# Designing a minibinder for a Weaselvirus tail terminator

The target is the tail terminator of an unclassified Weaselvirus, or possibly one domain of it.

Target sequence: MTLIHPEFGEISYNKILLEIDKPVLFVCSFKNSQDSYVGILVDEFIKPSAEWIECLVYYFVGVNDSEITSLENGLNLSLNEIFNNRPVWYLQYQHEGGDEVHQRWKKESSISPIYQFAEGTKLT

Starting binder: QTYEFRLRNGATVNIEVRGDPEVEFVRAVEVSDDDDDRDRRATFMFIVPEPATFTLVVTDDDGDERDYTVRNGLPNLLVRVFVRLR

Backbone model:
């Protein structure tokens, strides 16, 4: 699965921290951005009007090297602290049998309240 | 490790954890759209105290089996697995 940001270009997965058949929590970068990001999959569902179209919902937040080190060492970084207090990129990725149908990217001021993490949670 | 989860329609789903980690089952929540009984979803939540690889095997009342391979590199992580039930 290839994620392509409309401004920053193609994703590179630098480290996959949680994989459930596909990357769920990961450190990544984009070809045309010098920033590092944490990406998280927060939802999966079937598109209501299209029985074979699966939708994946991701959020991406910019992170610094100290935060990356903390995540990669499994210590001391609350997902609430990095996702709830910073601008994020929302992605809805739609596919049919693994073939991309659509990617919709949107910049948001924070992760949606319906996906916000409980206090102290490292992953939802 | 095995768990049984009963859906709101009365159907039973069996969840088996295969592999060699100790995981703690926290809860299961049916995340069903109230408009469509044909596309049921559930979320199964586990605490994984140490980095581990394991497989969740979900079997419905009809004997249909779905496998989810979890590769986790973080300690003390609440892992949420989205499962689609027909």
């Amino acid at each position: 699965m290839t994620l392509i940001h409309p401004e920053f270009g193609e994703i590179s997965y630098n480290k996959i921290l949680l994989e459930i058949d596909k990357p769920v929590l990961f450190v990544c970068s984009f070809k045309n951005s010098q920033d590092s990001y944490v990406g998280i999959l927060v939802d999966e569902f079937i598109k209501p009007s299209a029985e074979w179209i699966e939708c994946l919902v991701y959020y991406f937040v910019g992170v610094n090297d100290s935060e990356i080190t903390s995540l990669e060492n499994g210590l001391n970084l609350s997902l609430n602290e990095i996702f709830n207090n910073r601008p994020v990129w929302y992605l809805q990725y739609q596919h049919e049998g693994g073939d991309e149908v659509h990617q919709r990217w949107k910049k948001e001021s924070s992760i949606s309240p319906i996906y916000q993490f409980a206090e102290g949670t490292k992953l939802t | 490790q095995t768990y049984e989860f009963r859906l709101r329609n009365g159907a039973t789903v069996n969840i088996e954890v295969r592999g060699d980690p100790e995981v703690e089952f926290v809860r299961a929540v049916e995340v069903s759209d109230d408009d469509d009984d044909r596309d049921r979803r559930a979320t199964f939540m586990f605490i994984v105290p140490e980095p581990a690889t394991f497989t969740l095997v979900v079997t419905d009342d009809d004997g249909d089996e779905r496998d989810y391979t979890v590769r986790n590199g973080l300690p003390n992580l609440l892992v949420r697995v989205f499962v689609r039930l027909r």

Every structure and every statement about binding here comes from computed predictions, not from measurement.

## Round 1: Y68H + V70K + L78F

This variant is predicted to bind far more weakly, with no reliable bound position, and is dropped. Binder Y68 and V70 both rest against target I20, while L78 only grazes target T121, L123 and T124. Polar side chains may suit the greasy I20 poorly, but the three edits cannot be separated.

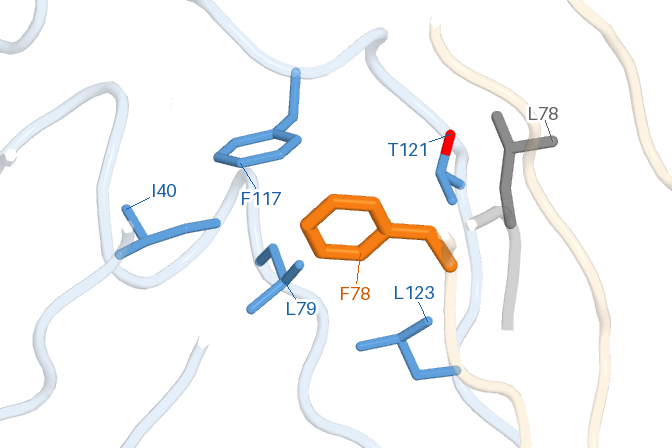
Binder edit L78F near target I40, L79, F117, T121 and L123, with the old side chain gray, the new one orange and target residues blue. Only one of the repeated predictions is pictured each time, with dashes for its possible hydrogen bonds; some don't hold up in repeat predictions, and the text doesn't count them.

## Round 2: L77F

The edit is predicted to be harmless but no improvement, so the starting binder stays. Binder L77 lies against target L18, and the phenylalanine also reaches target L25 and L79. This hydrophobic patch apparently has room for a ring without rewarding it.

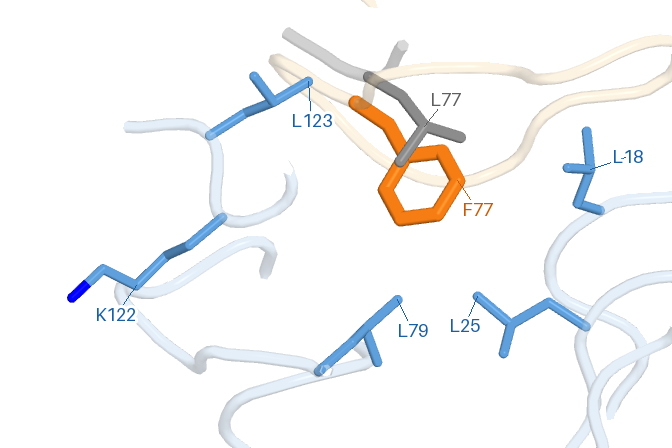
L77F among target L18, L25, L79, K122 and L123.

## Round 3: R80T

The modelled interaction gets weaker and the binder's placement becomes uncertain, so the edit is discarded. Binder R80 hydrogen-bonds to the backbone of target T124, which a short threonine probably cannot reach.

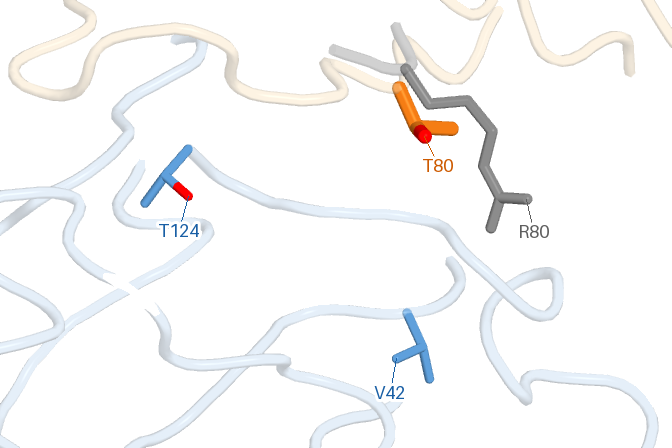
R80T with target V42 and T124.

## Round 4: R41N + T69P + L74S + R84Y

Predicted binding is much weaker, no dependable complex emerges, and the set is rejected. Binder R41 and R84 had formed salt bridges with target D43 and E54 respectively, and binder L74 had covered target L17. Binder T69 pairs its backbone with target D21, and proline, lacking an amide hydrogen, could disrupt that pairing. Any of these changes might be responsible.

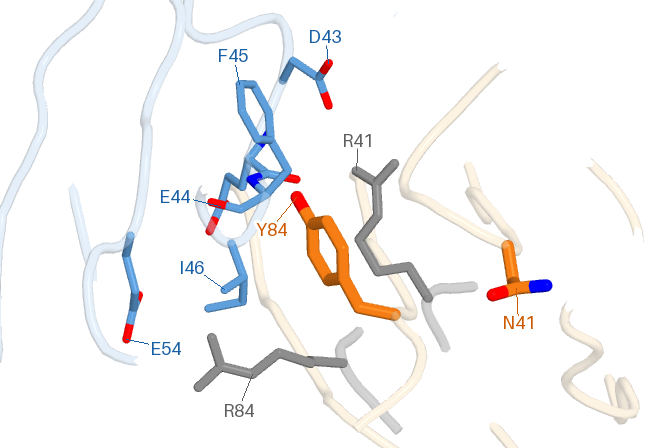
R41N and R84Y, overlaid on the earlier design's pose, with target D43, E44, F45, I46 and E54.

## Round 5: Y3W

With this edit the binder is predicted to bind more tightly, and it becomes the best design so far. Position 3, in the binder's first strand, has no lasting target contact before or after. Binder F82 does gain a contact with target L41, so the effect may be indirect.

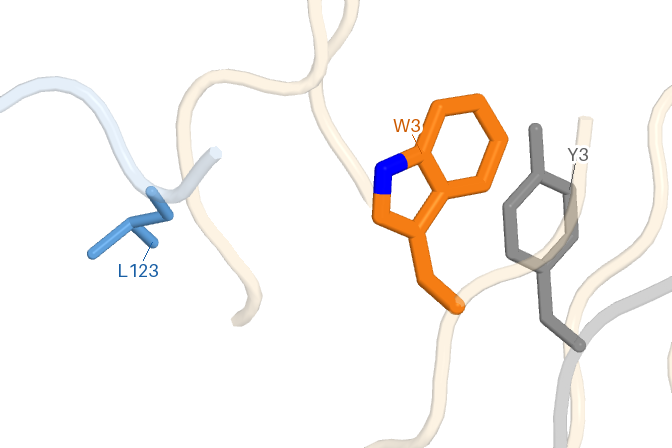
Y3W with target L123.

## Round 6: N72Q + L77F

The pair is predicted to be very harmful and is not kept. Binder residue 72 touches target L18 as either amide, while F77 leaves L18 for target L25, L79 and L123. Since L77F alone was neutral on the starting binder, suspicion falls on the longer glutamine or on the combination.

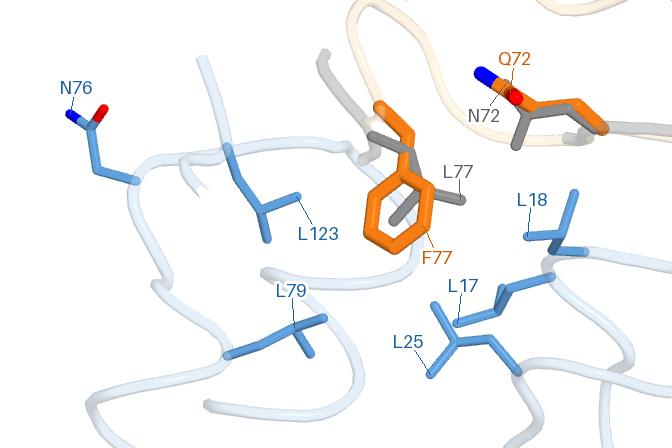
N72Q and L77F with target L17, L18, L25, N76, L79 and L123.

## Round 7: D39V + G73R

The modelled interaction gets stronger, and both edits join Y3W in the best design so far. In a binder loop, V39 gives up the aspartate's hydrogen bond to the backbone of target I46 but stays against that residue, a natural partner for a nonpolar side chain. Binder R73 keeps the glycine's backbone bond to target L17 and now leans on L17 too, despite the like charge of target K15 nearby. Binder R38 also gains a salt bridge to target E51. Either edit could account for the improvement.

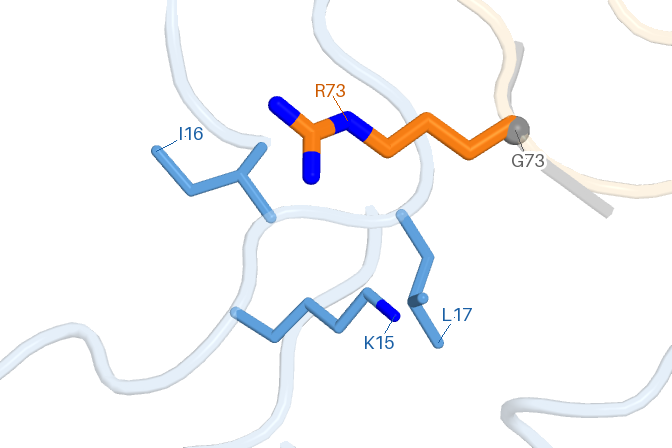
G73R beside target K15, I16 and L17.

## Round 8: P75A

The alanine variant is predicted to bind more weakly, so proline stays. Binder P75 sits in a loop against target G74, whereas alanine merely brushes target T124. Binder V81 also loses target I20, although binder R80 gains a hydrogen bond to target Y115. The rigid proline may help position the following strand.

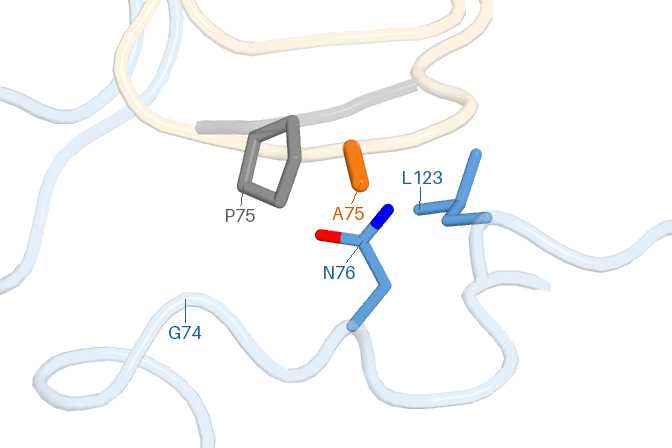
P75A near target G74, N76 and L123.

## Round 9: R41Q + Y68A + L77F

Together these make the modelled interaction far weaker, and none is adopted. Binder Q41 keeps only a hydrogen bond to target D43, where arginine had a salt bridge and also reached target E44 and F45. Binder A68 hardly reaches target I20, and F77 trades target L123 for L25. Uncovering I20 is a plausible cost, though not an isolated one.

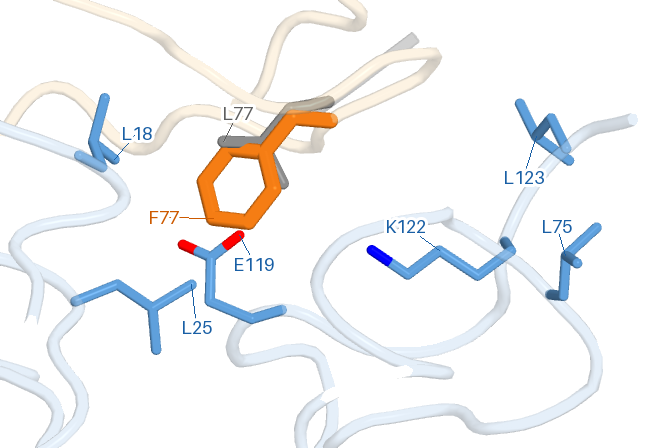
L77F with target L18, L25, L75, E119, K122 and L123.

## Round 10: N76M

This edit is predicted to be harmful and is set aside. Binder N76, early in strand 7, skims target L123 and T124, and methionine only skims target K122. The salt bridge between binder R38 and target E51 disappears, but the local contacts do not explain the result.

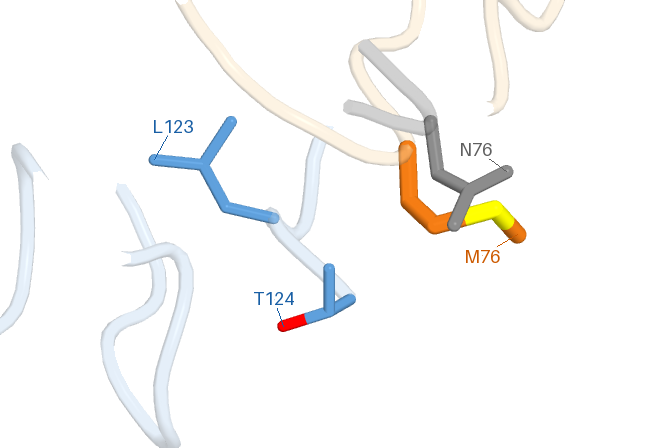
N76M near target L123 and T124.

## Round 11: R38E + V79A + F82Q

The variant is predicted to bind much more weakly, finds no trustworthy placement, and is abandoned. R38E puts a negative charge where the binder had paired with target E51. V79A shrinks a side chain touching target L18, and F82Q removes a ring lying along target L41 to E44. Charge repulsion and lost hydrophobic surface could both contribute.

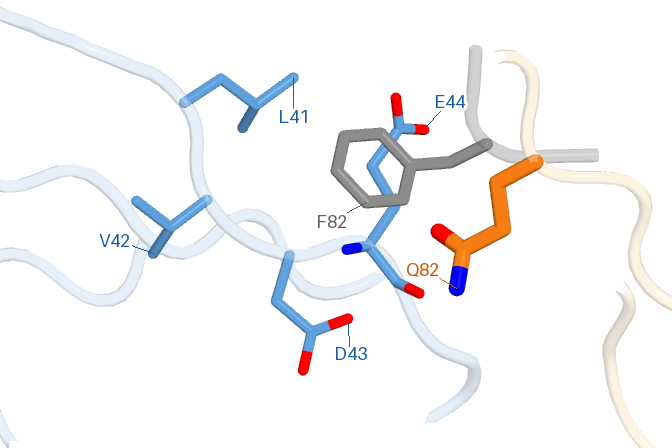
F82Q, overlaid on the earlier design's pose, with target L41, V42, D43 and E44.

## Round 12: Y68K + L74V + R80F

The modelled interaction weakens, leaving the best design so far unchanged. Binder K68 still touches target I20, and F80 settles against target F117, which arginine only grazed. The shorter binder V74 keeps target L17 but loses target L71, and the salt bridge from binder R38 goes too. The new aromatic contact apparently does not offset the other changes.

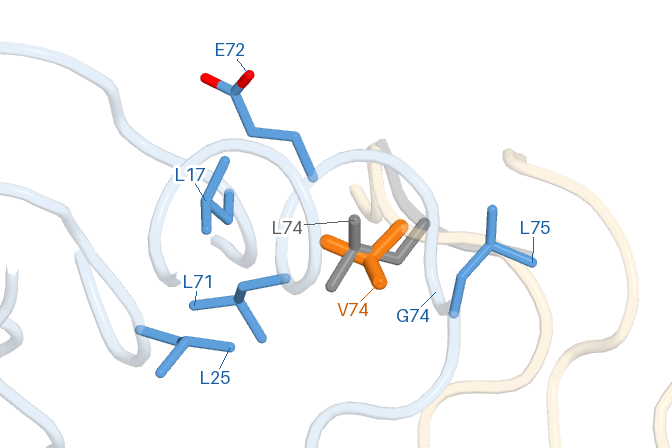
L74V with target L17, L25, L71, E72, G74 and L75.

## Round 13: F82M

This single edit is predicted to be severely harmful, and phenylalanine is retained. Binder F82, in strand 7, spans target L41, V42, D43 and E44, and methionine loses V42. A broad, rigid ring probably covers this stretch of target strand better than a flexible chain, even a hydrophobic one.

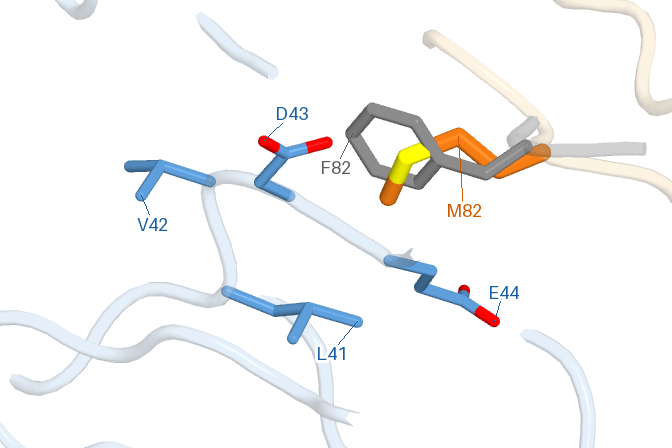
F82M along target L41, V42, D43 and E44.

## Round 14: N9D + Y68A + L77F + R80Q

Predicted binding falls sharply, the bound arrangement is uncertain, and the edits are dropped. Binder N9 has no steady target contact, and R80 only light ones. Binder Y68 had covered target I20, and L77 had touched target L18 and L123. The pairing of Y68A with L77F recurs from round 9, though again with other edits.

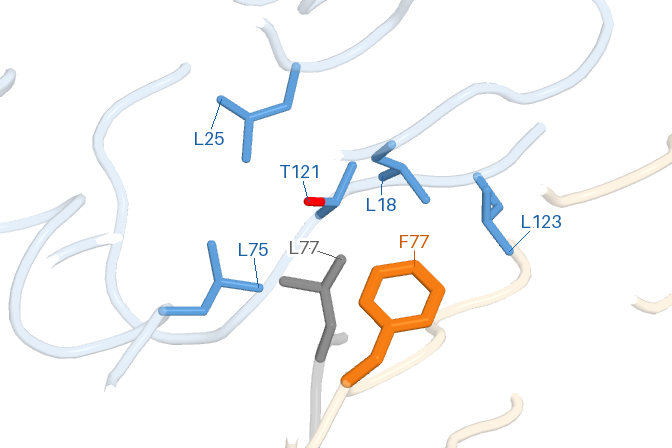
L77F with target L18, L25, L75, T121 and L123.

## Round 15: E22D + V31E + T43I

The binder is now predicted to bind more tightly, and all three edits are carried forward. Binder positions 22 and 31 lie in loops and 43 in strand 4, none in steady contact with the target. Binder R41, V81 and F82 even lose their respective contacts with target F45, I20 and L41, so the contacts do not explain the gain.

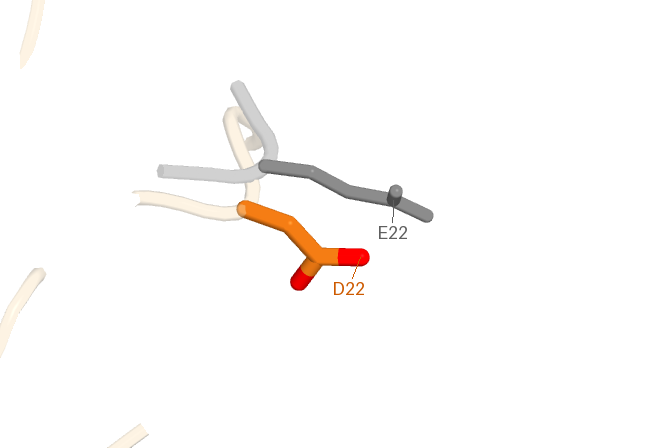
E22D, with no target residue close enough to draw.

## Round 16: T69Y + R71L + V79I + R84H

The modelled interaction is essentially unchanged, and the set is not taken up. Binder Y69 and L71 preserve the backbone bonds to target D21 and E19, which may be why such different side chains are tolerated. Binder I79 adds target I20 to its contact with L18, and H84 adds target E44 and F45 to I46, without net benefit.

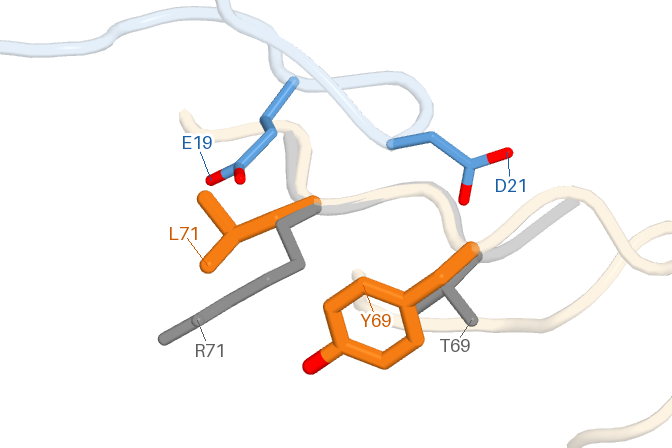
T69Y and R71L opposite target E19 and D21.

## Round 17: R41Q + R66Q + D67I + V81I

These edits are predicted to be helpful, and the variant becomes the best design so far. Binder I81 rests against target I20, which valine had scarcely reached. Binder Q41 gives up the salt bridge to target D43, keeps the hydrogen bond to the backbone of target E44, and regains target F45. Binder residue 66 stays clear of the target and 67 still only grazes target D21, while binder R80 gains a hydrogen bond to the backbone of target L41. Fuller coverage of I20 may help, but no edit is tested alone.

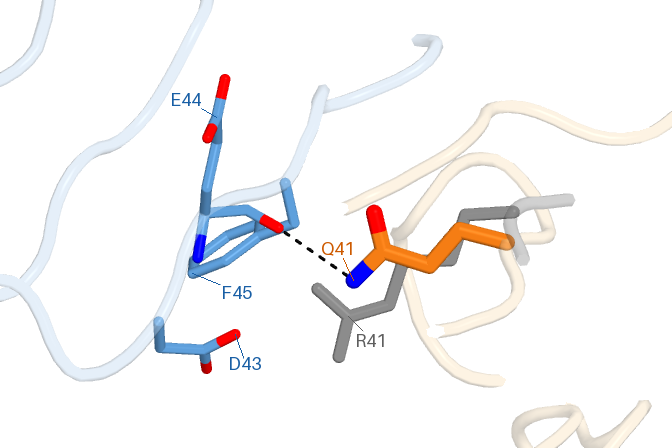
R41Q with target D43, E44 and F45.

## Round 18: I67V

The valine variant is predicted to bind about as tightly, so isoleucine stays. Either binder side chain makes only glancing contact with target D21, and one methyl group seems to matter little here.

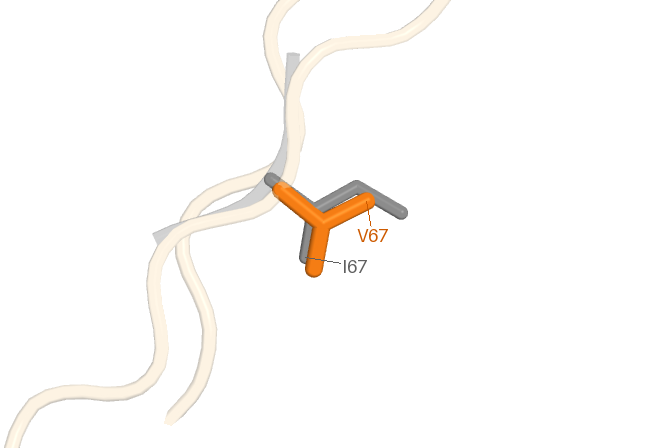
I67V, with no target residue close enough to draw.

## Round 19: R38L + V70F

The modelled interaction gets much weaker, with no credible bound position, and the pair is rejected. Binder R38 by now forms a salt bridge with target D43 and touches target F45, and leucine cannot supply that charge. Binder V70 fits against target I20, where a ring may be too bulky. Either could be the cause.

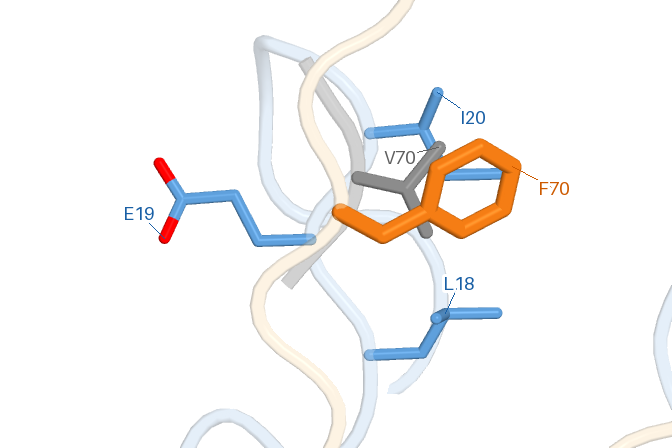
V70F beside target L18, E19 and I20.

## The best design

The best design overall comes from round 17 and is predicted to bind far more tightly than the starting binder, with a confidently modelled interface. It carries Y3W + E22D + V31E + D39V + R41Q + T43I + R66Q + D67I + G73R + V81I.

Final binder: QTWEFRLRNGATVNIEVRGDPDVEFVRAVEESDDDDDRVRQAIFMFIVPEPATFTLVVTDDDGDEQIYTVRNRLPNLLVRIFVRLR

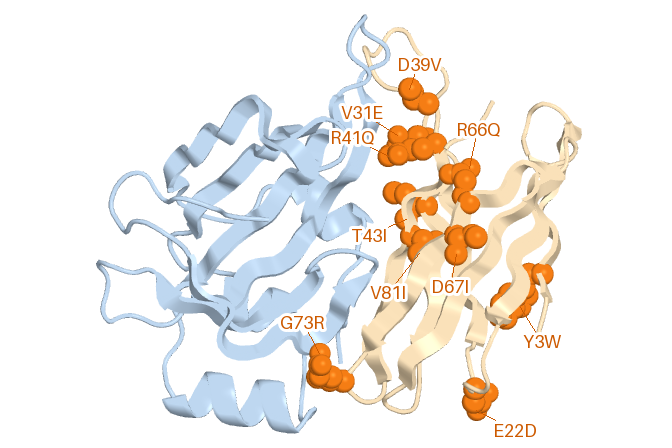
The whole final complex, with the target pale blue, the binder pale orange and side chains that differ from the start as orange spheres.

## What this target wants

The predictions favor a binder strand that pairs with the target's edge, through backbone bonds from binder 69, 71 and 73 to target D21, E19 and L17. These positions accept varied side chains, though proline at 69 is best avoided. Alongside, the models favor hydrophobic cover: binder Y68, V70 and I81 on target I20, binder L77 and V79 on target L18, and binder L74 on target L17. Every variant that replaces Y68 or V70 is predicted to bind more weakly, although always alongside other edits.

On the target strand from L41 to I46, the clearest preference is for phenylalanine at binder 82. The best model also places binder V39 against target I46, Q41 on the backbone of target E44, and a positive R38 by target D43.

Single edits argue for keeping binder P75, N76 and R80, and against methionine at 82. Tryptophan at binder 3 is favored despite having no steady target contact, while extra bulk at 77 brings no predicted gain.